Designing a nanobody against an HdeA/HdeB family protein

The target is an HdeA/HdeB family protein from Bosea, or possibly one domain of it: MRRLAAALVSLAACSSLLHAQTAAPLDQQQFATACYAWRDHVLNAVRLNSGTGVLSADDASAMNGLTEILGKRCGGDDPQRMLHLFAVVLEALSDQGYQQ

The starting nanobody, numbered sequentially along its chain, is: QVQLVESGGGLVQPGGRLRLSCAASGFTSDPLIVQWYRQSPGTERELVAAILIAFGKPDYGDSVKGRFTISRDNAKTTVYLEMNSLKPEDTATYYCSAFDSDGEYWGRGTQVTVSS

This is the structural model for those sequences.
């Protein structure tokens, strides 16, 4: 009885800890994966619109530089923040009538 | 070398107004995006506003939209946060953050206290 109760408490604690650990790592990994996908999307949008007269060479260079710096943070401790900043960049490109 | 210095914080009554400044120096290239964050004790840091320097495009958190305005001077060396219709919930330390082509930088913050 006490050995089964200790095992059940251990299993319940492991299950709760595993669920929290699994959800936390999976949530952060999911955000990091989305962050890299958005980085790649913004890089592609900048490339498609470079030299068209809509996106100047200087603006394309600035956007690529920003996207690279933000992308380096995707594997960090706050990929959700980087996702938000990529959304800001992409919305600005969309507002200028850039292809995506 | 790179510095972001916030100023303009203080104590203000509800419904009041403040203007925060973020002065940037030591950058080798222009900042690419400048952001304002705020944090109260015991809470997570919250994005308040951002401005993409190349296009001058602002973005705002939902809680401040319509009350706060982010802007920059023509020389792109100072970014402002105009805060109107201030509420006790706006009480926080406000931080300026920027990215350039080399990395991310943070100021030390300025305190805003909205108290009746």
């Amino acid at each position: 009885m006490r050995r089964l109760a200790a095992a059940l408490v251990s299993l319940a604690a492991c299950s709760s800890l595993l669920h929290a650990q699994t959800a936390a790592p999976l949530d952060q990994q999911q955000f990091a994966t989305a962050c890299y996908a958005w980085r790649d999307h913004v890089l592609n949008a900048v490339r498609l619109n470079s030299g068209t007269g809509v996106l100047s060479a200087d603006d394309a260079s600035a956007m690529n530089g920003l996207t690279e710096i933000l992308g380096k943070r995707c594997g960090g401790d706050d990929p959700q923040r980087m996702l938000h900043l990529f959304a800001v960049v992409l919305e600005a490109l969309s507002d200028q009538g850039y292809q995506q | 070398q790179v510095q972001l210095v916030e100023s303009g914080g203080g104590l203000v009554q509800p419904g009041g107004r403040l203007r925060l400044s973020c002065a940037a120096s030591g950058f080798t290239s222009d900042p690419l995006i400048v952001q304002w964050y705020r944090q109260s004790p015991g809470t997570e840091r919250e994005l308040v506003a951002a401005i993409l320097i190349a296009f001058g495009k602002p973005d705002y958190g939902d809680s401040v939209k319509g009350r706060f305005t982010i802007s920059r001077d023509n020389a792109k060396t100072t970014v402002y946060l105009e805060m109107n219709s201030l509420k006790p919930e706006d009480t926080a330390t406000y931080y300026c953050s920027a990215f350039d082509s080399d990395g991310e930088y943070w100021g030390r913050g300025t305190q805003v206290t909205v108290s009746s």

All structures and binding effects described here are predicted by computation, and none is measured in a laboratory.

We begin with Q35E in the binder's CDR1, which is predicted to be severely damaging. Gln35 hydrogen-bonds to the target's Arg81 and rests against its Leu85. Glutamate keeps both partners and forms a salt bridge with the arginine, but the pose shifts and the binder's Tyr37 loses its packing on Arg81. A charge may be costly so close to a hydrophobic surface, even when it finds a partner.

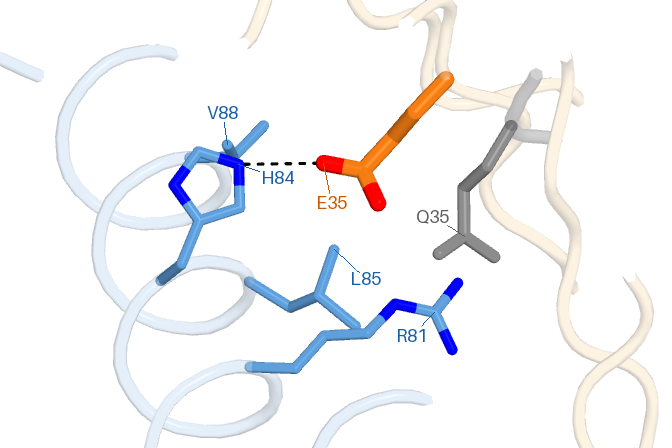
Q35E beside target Arg81, His84, Leu85 and Val88, with the old side chain gray, the new one orange and target residues blue. In every panel, a dashed line is a polar contact in that particular model; some don't hold up in repeat predictions, and the text doesn't count them.

Next is G103F in CDR3, which is predicted to be tolerated. Glycine only grazes the target's Ile69, and the much larger phenylalanine does no more. A hydrophobic ring presumably needs a surface to lie against before it can help.

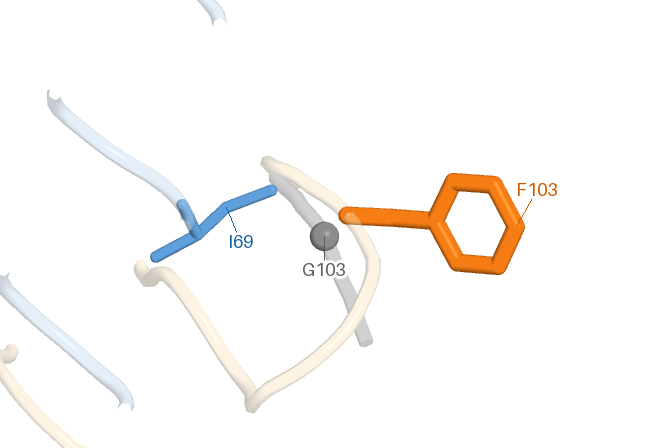
G103F near target Ile69.

At the same position, G103Q also leaves the ranking essentially unchanged. Glutamine makes no lasting contact with the target, so this looks like a permissive spot on the rim. The starting design remains the current lead.

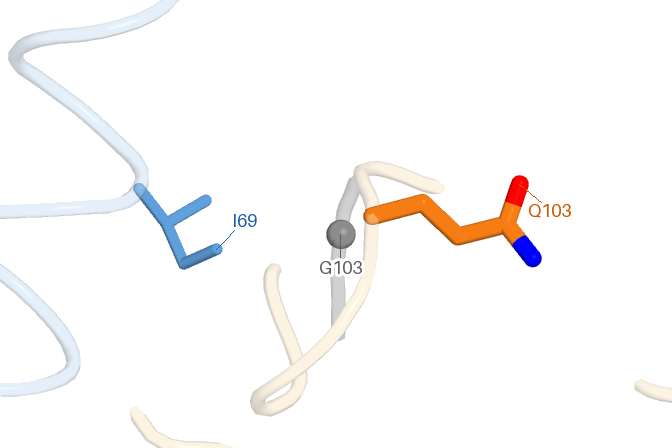
G103Q near target Ile69.

The CDR3 substitution S97Y underperforms badly in silico. The small Ser97 hydrogen-bonds to the target's Arg81, and with tyrosine in its place no reliable pose emerges. The likely explanation is that the ring has too little room.

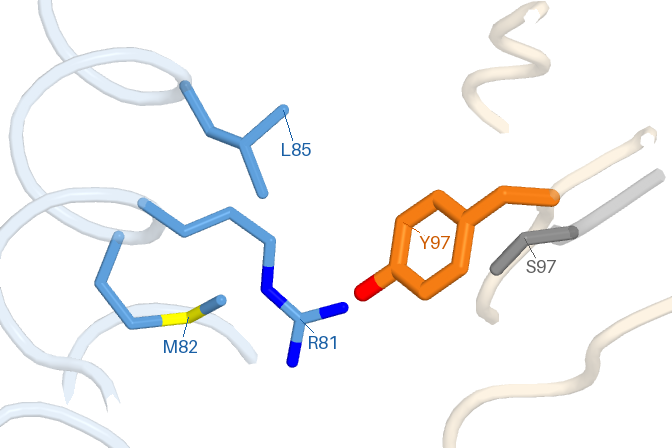
S97Y with target Arg81, Met82 and Leu85.

Now we combine D59Y in CDR2 with F99S in CDR3, and predicted affinity is far lower. In the current lead, the binder's Asp59 lies against target Val88, while Phe99 covers a hydrophobic patch made of target Ile69, Leu70, Met82 and Leu85. This variant cannot be placed with confidence either. Losing the ring is a plausible cause, but we cannot separate the two substitutions.

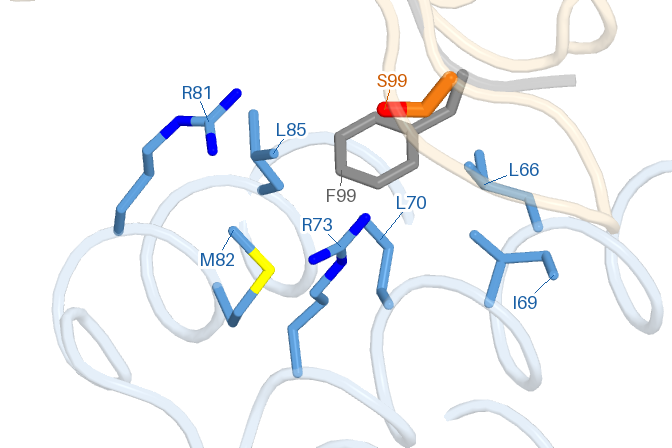
F99S, with the variant laid onto the earlier design's pose, among target Leu66, Ile69, Leu70, Arg73, Arg81, Met82 and Leu85.

Pairing L32A in CDR1 with S97N gives a variant that ranks lower. Leu32 reaches the target's Ala62 and Leu66, whereas alanine keeps only Leu66. Asn97 merely brushes target Arg81, and the hydrogen bonds to that arginine from both Ser97 and Gln35 are gone. Either substitution could be responsible.

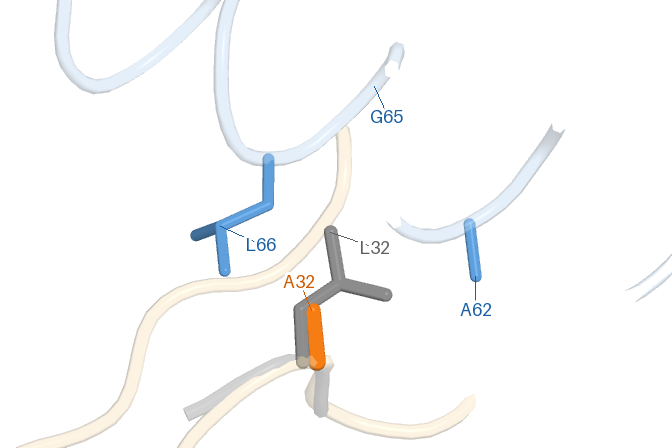
L32A with target Ala62, Gly65 and Leu66.

With F99Y, the predicted effect is negative. Tyrosine stays on the target's Ile69 and Leu70, touches Arg73 and hydrogen-bonds to Arg81. However, it gives up Met82 and Leu85, and the binder's Ser97 loses its own bond to Arg81. The hydroxyl seems to draw the ring away from the hydrophobic patch, and the new hydrogen bond does not appear to compensate.

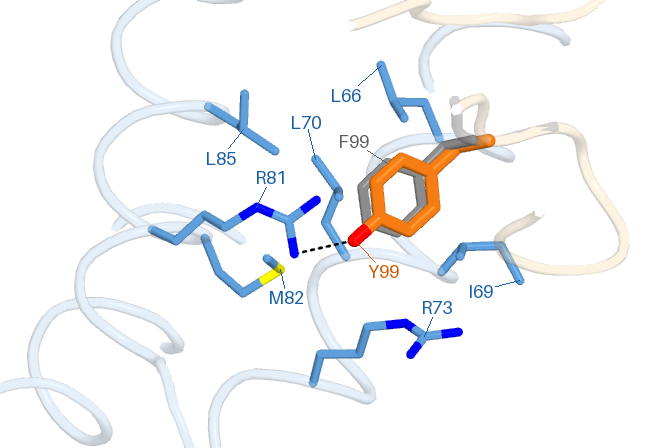
F99Y among target Leu66, Ile69, Leu70, Arg73, Arg81, Met82 and Leu85.

In CDR2, L52I is predicted to be tolerated. Leucine sits against the target's Met63 and Val89, and isoleucine keeps Val89 while trading Met63 for Val88. One hydrophobic neighbor replaces another, which fits an even result.

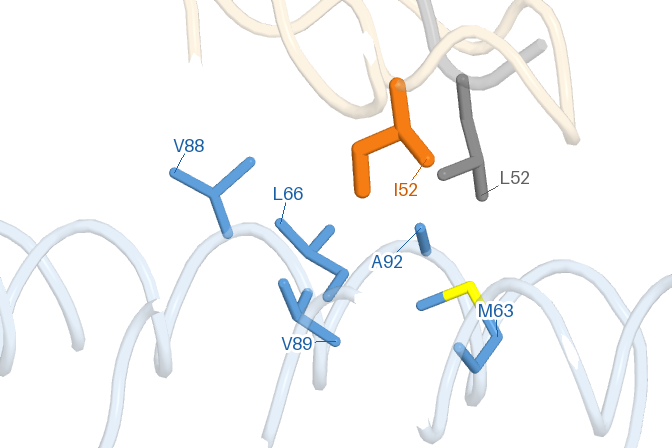
L52I with target Met63, Leu66, Val88, Val89 and Ala92.

The CDR3 substitution E104D lowers predicted affinity. Glu104 forms salt bridges with the target's Arg73 and Arg81, but the shorter aspartate reaches only Arg81. The binder's Phe99 also slips off target Ile69. Since the charge is the same, length appears to matter here, and we still keep the starting design.

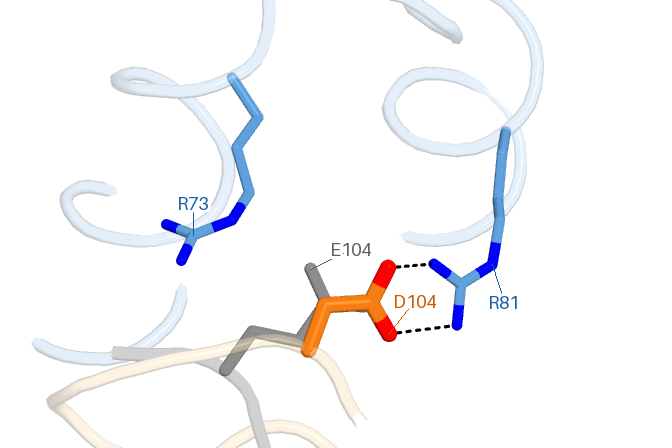
E104D with target Arg73 and Arg81.

Back in CDR2, K57Y outperforms the current lead in silico. Lysine touches the target's Ala92 and forms a salt bridge with Asp95. Tyrosine lies along Glu91, Ala92 and Asp95 and hydrogen-bonds to Asp95, so broader packing may make up for the lost charge pair. The framework salt bridge from Arg45 to target Asp78 disappears too, suggesting that it is dispensable. We carry K57Y forward.

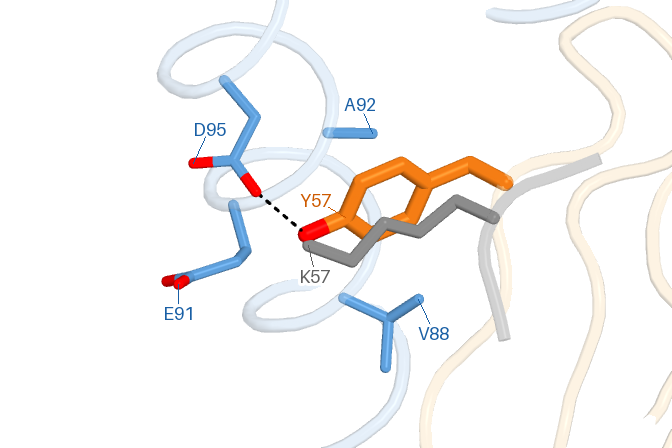
K57Y with target Val88, Glu91, Ala92 and Asp95.

On this background, F55L in CDR2 together with F99Y ranks lower. The binder's Phe55 spreads across target Leu55, Asp59, Met63, Ala92, Leu93 and Tyr98, and leucine retains just Asp59 and Met63. Tyr99 again leaves target Met82 and bonds to Arg81. Because F99Y alone already underperforms, we cannot assign a cost to F55L.

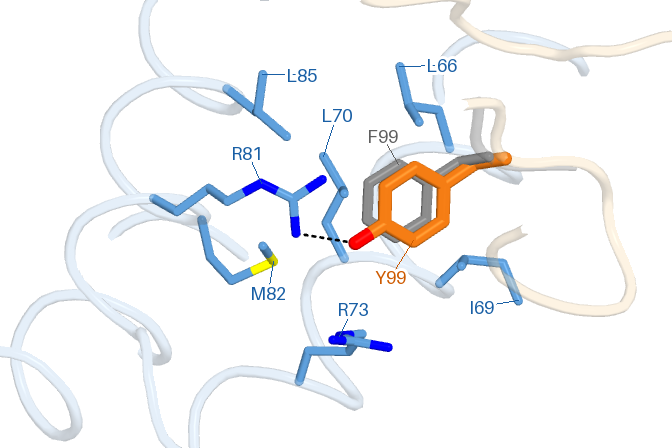
F99Y among target Leu66, Ile69, Leu70, Arg73, Arg81, Met82 and Leu85.

D100T, in CDR3, is predicted to be advantageous. Both aspartate and threonine only skim the target's Ile69. Elsewhere, the binder's Leu52 moves from target Val88 to Met63, and Tyr57 loses its hydrogen bond to target Asp95. These contacts do not explain the gain, though removing a charge might suit the loop. D100T joins K57Y in the current lead.

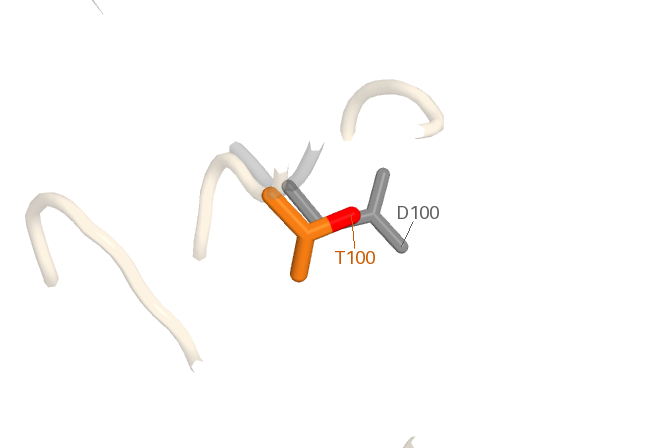
D100T, with no target residue close enough to be drawn.

Then comes F55Q, whose predicted effect is neutral. Phenylalanine here contacts target Leu55, Asp59, Met63, Ala92, Leu93 and Gln96, while glutamine touches only Ala62 and Met63. The contacts do not tell us why so much packing can go, but they warn us that a well-connected residue need not be essential. We keep Phe55.

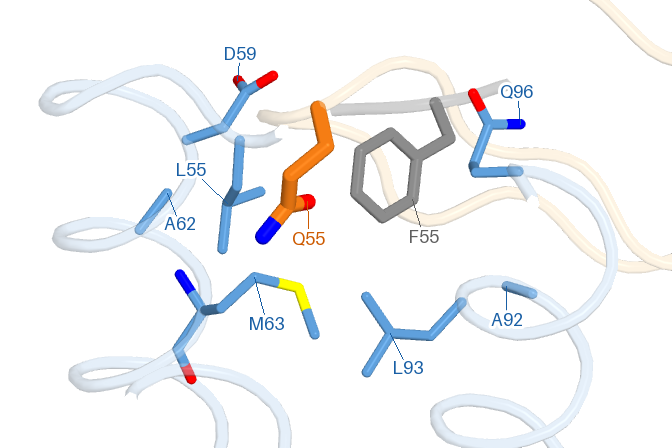
F55Q among target Leu55, Asp59, Ala62, Met63, Ala92, Leu93 and Gln96.

Next door, A54N ranks about level with the current lead. Alanine lightly touches the target's Asp59 and Met63, and asparagine is just as loosely associated with Asp58, Asp59 and Ala62. Its amide gains no hydrogen bond, which may be why little changes.

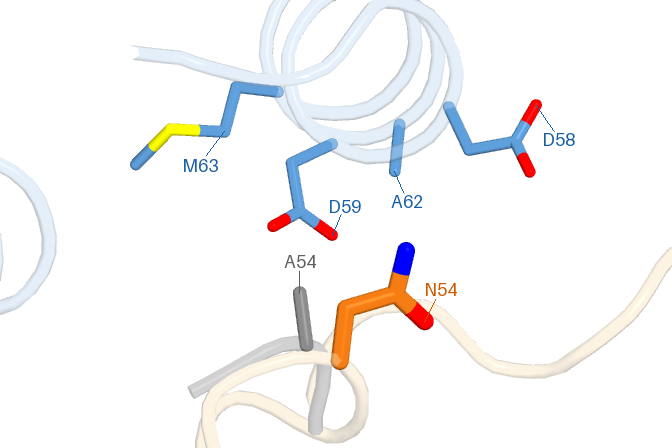
A54N with target Asp58, Asp59, Ala62 and Met63.

Returning to CDR1, L32R is predicted to be damaging. Arginine lies against the same target residues as leucine, Ala62 and Leu66, so the contacts alone show no loss. The chemistry suggests one, since a positive charge now sits by a nonpolar surface with no acidic partner.

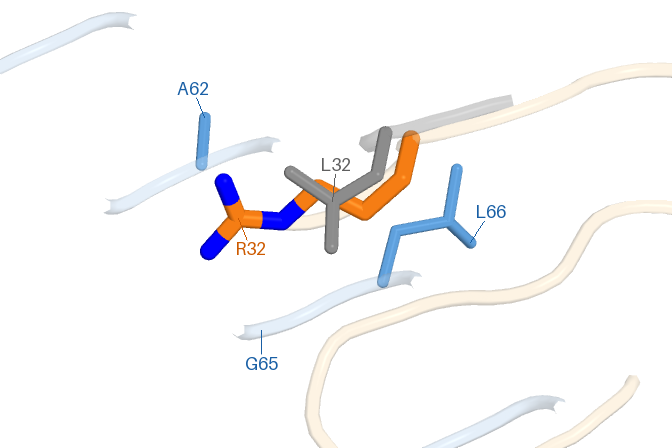
L32R with target Ala62, Gly65 and Leu66.

For L52P, predicted affinity is much lower. Leucine fits against the target's Met63 and Val89, whereas proline scarcely reaches Met63 and Ala92. Proline also constrains the backbone and may distort CDR2. Together with the tolerated isoleucine, this suggests that the position needs a sizeable aliphatic side chain.

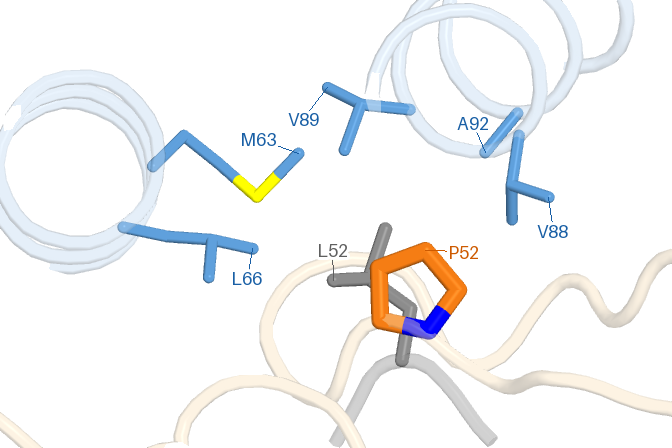
L52P with target Met63, Leu66, Val88, Val89 and Ala92.

Y57S is predicted to be tolerated. Serine keeps the target's Ala92 but lets go of Glu91 and Asp95. This tempers our reading of K57Y: the ring is apparently not required on this background, and the earlier gain may owe something to removing lysine. Tyr57 stays in the current lead.

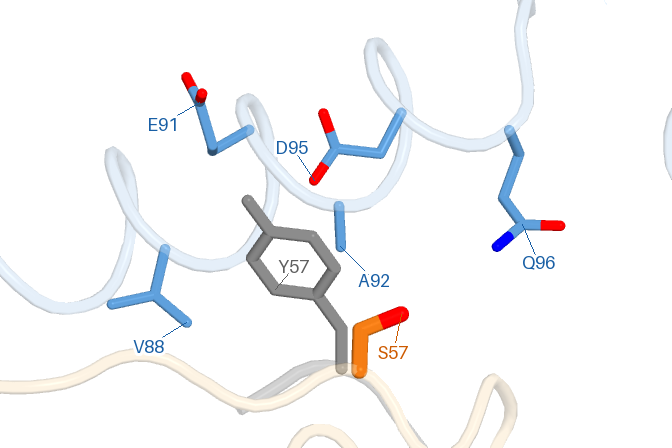
Y57S with target Val88, Glu91, Ala92, Asp95 and Gln96.

Two CDR3 substitutions, S97V and S101Y, together underperform in silico. In the current lead Ser97 only brushes target Arg81, as does valine. Ser101 grazes target Ile69, while tyrosine lies on Gly65 and hydrogen-bonds to the backbone of Ser61. Despite these additions, the binder's Phe99 loses target Ile69. That may matter, but we cannot tell which substitution is at fault.

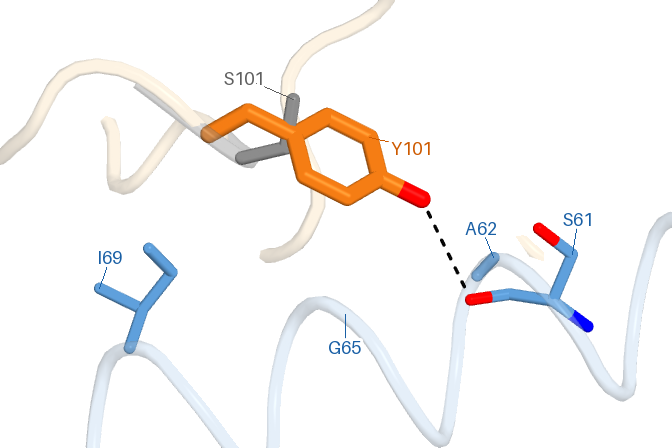
S101Y with target Ser61, Ala62, Gly65 and Ile69.

Combining I53S in CDR2 with S101F has a positive predicted effect. Ile53 has no stable target contact, and serine comes just within reach of the target's Asp59 and Ala62. Phe101 settles on target Gly65, where the absence of a side chain can let a ring lie close to the helix. The binder's Leu32 also gains Gly65 and its Ala54 gains target Asp59, although some packing elsewhere is lost. The credit belongs to the pair, and we keep both.

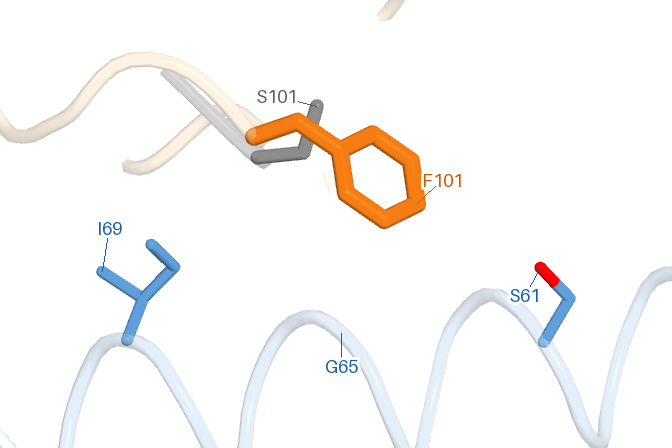
S101F with target Ser61, Gly65 and Ile69.

The best design overall thus carries I53S, K57Y, D100T and S101F. It ranks far higher than the start in silico, and its interface is predicted with confidence. Its sequence is: QVQLVESGGGLVQPGGRLRLSCAASGFTSDPLIVQWYRQSPGTERELVAAILSAFGYPDYGDSVKGRFTISRDNAKTTVYLEMNSLKPEDTATYYCSAFTFDGEYWGRGTQVTVSS

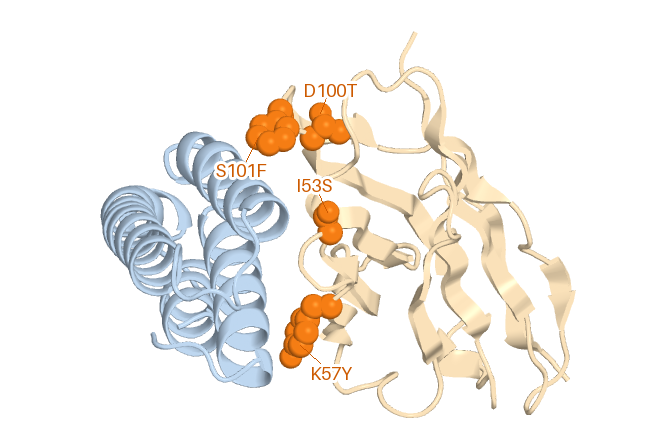
The whole final complex, with the target pale blue, the binder pale orange and the side chains that differ from the start as orange spheres.

So what does this target want from a binder? The predictions favor nonpolar side chains against its hydrophobic helical surface: leucine at binder position 32 over Ala62 and Leu66, leucine or isoleucine at 52 against Val89, and phenylalanine at 99 over Ile69 and Leu70. Around the target's Arg81, they favor a neutral glutamine at binder position 35, a small serine at 97, and a glutamate at 104 long enough to reach target Arg73 as well.

Toward the edges of the binder's interface, the predictions favor tyrosine over lysine at 57, with serine also tolerated, and threonine over aspartate at 100. Ser53 and Phe101 are supported only as a pair, and positions 54, 55 and 103 accept some variation. They argue against arginine at 32, glutamate at 35, proline at 52, a bulky ring at 97, a hydroxyl on the ring at 99 and a shorter acid at 104. On this target, a new hydrogen bond or salt bridge is no guarantee of higher predicted affinity, especially when it disturbs the packing around it.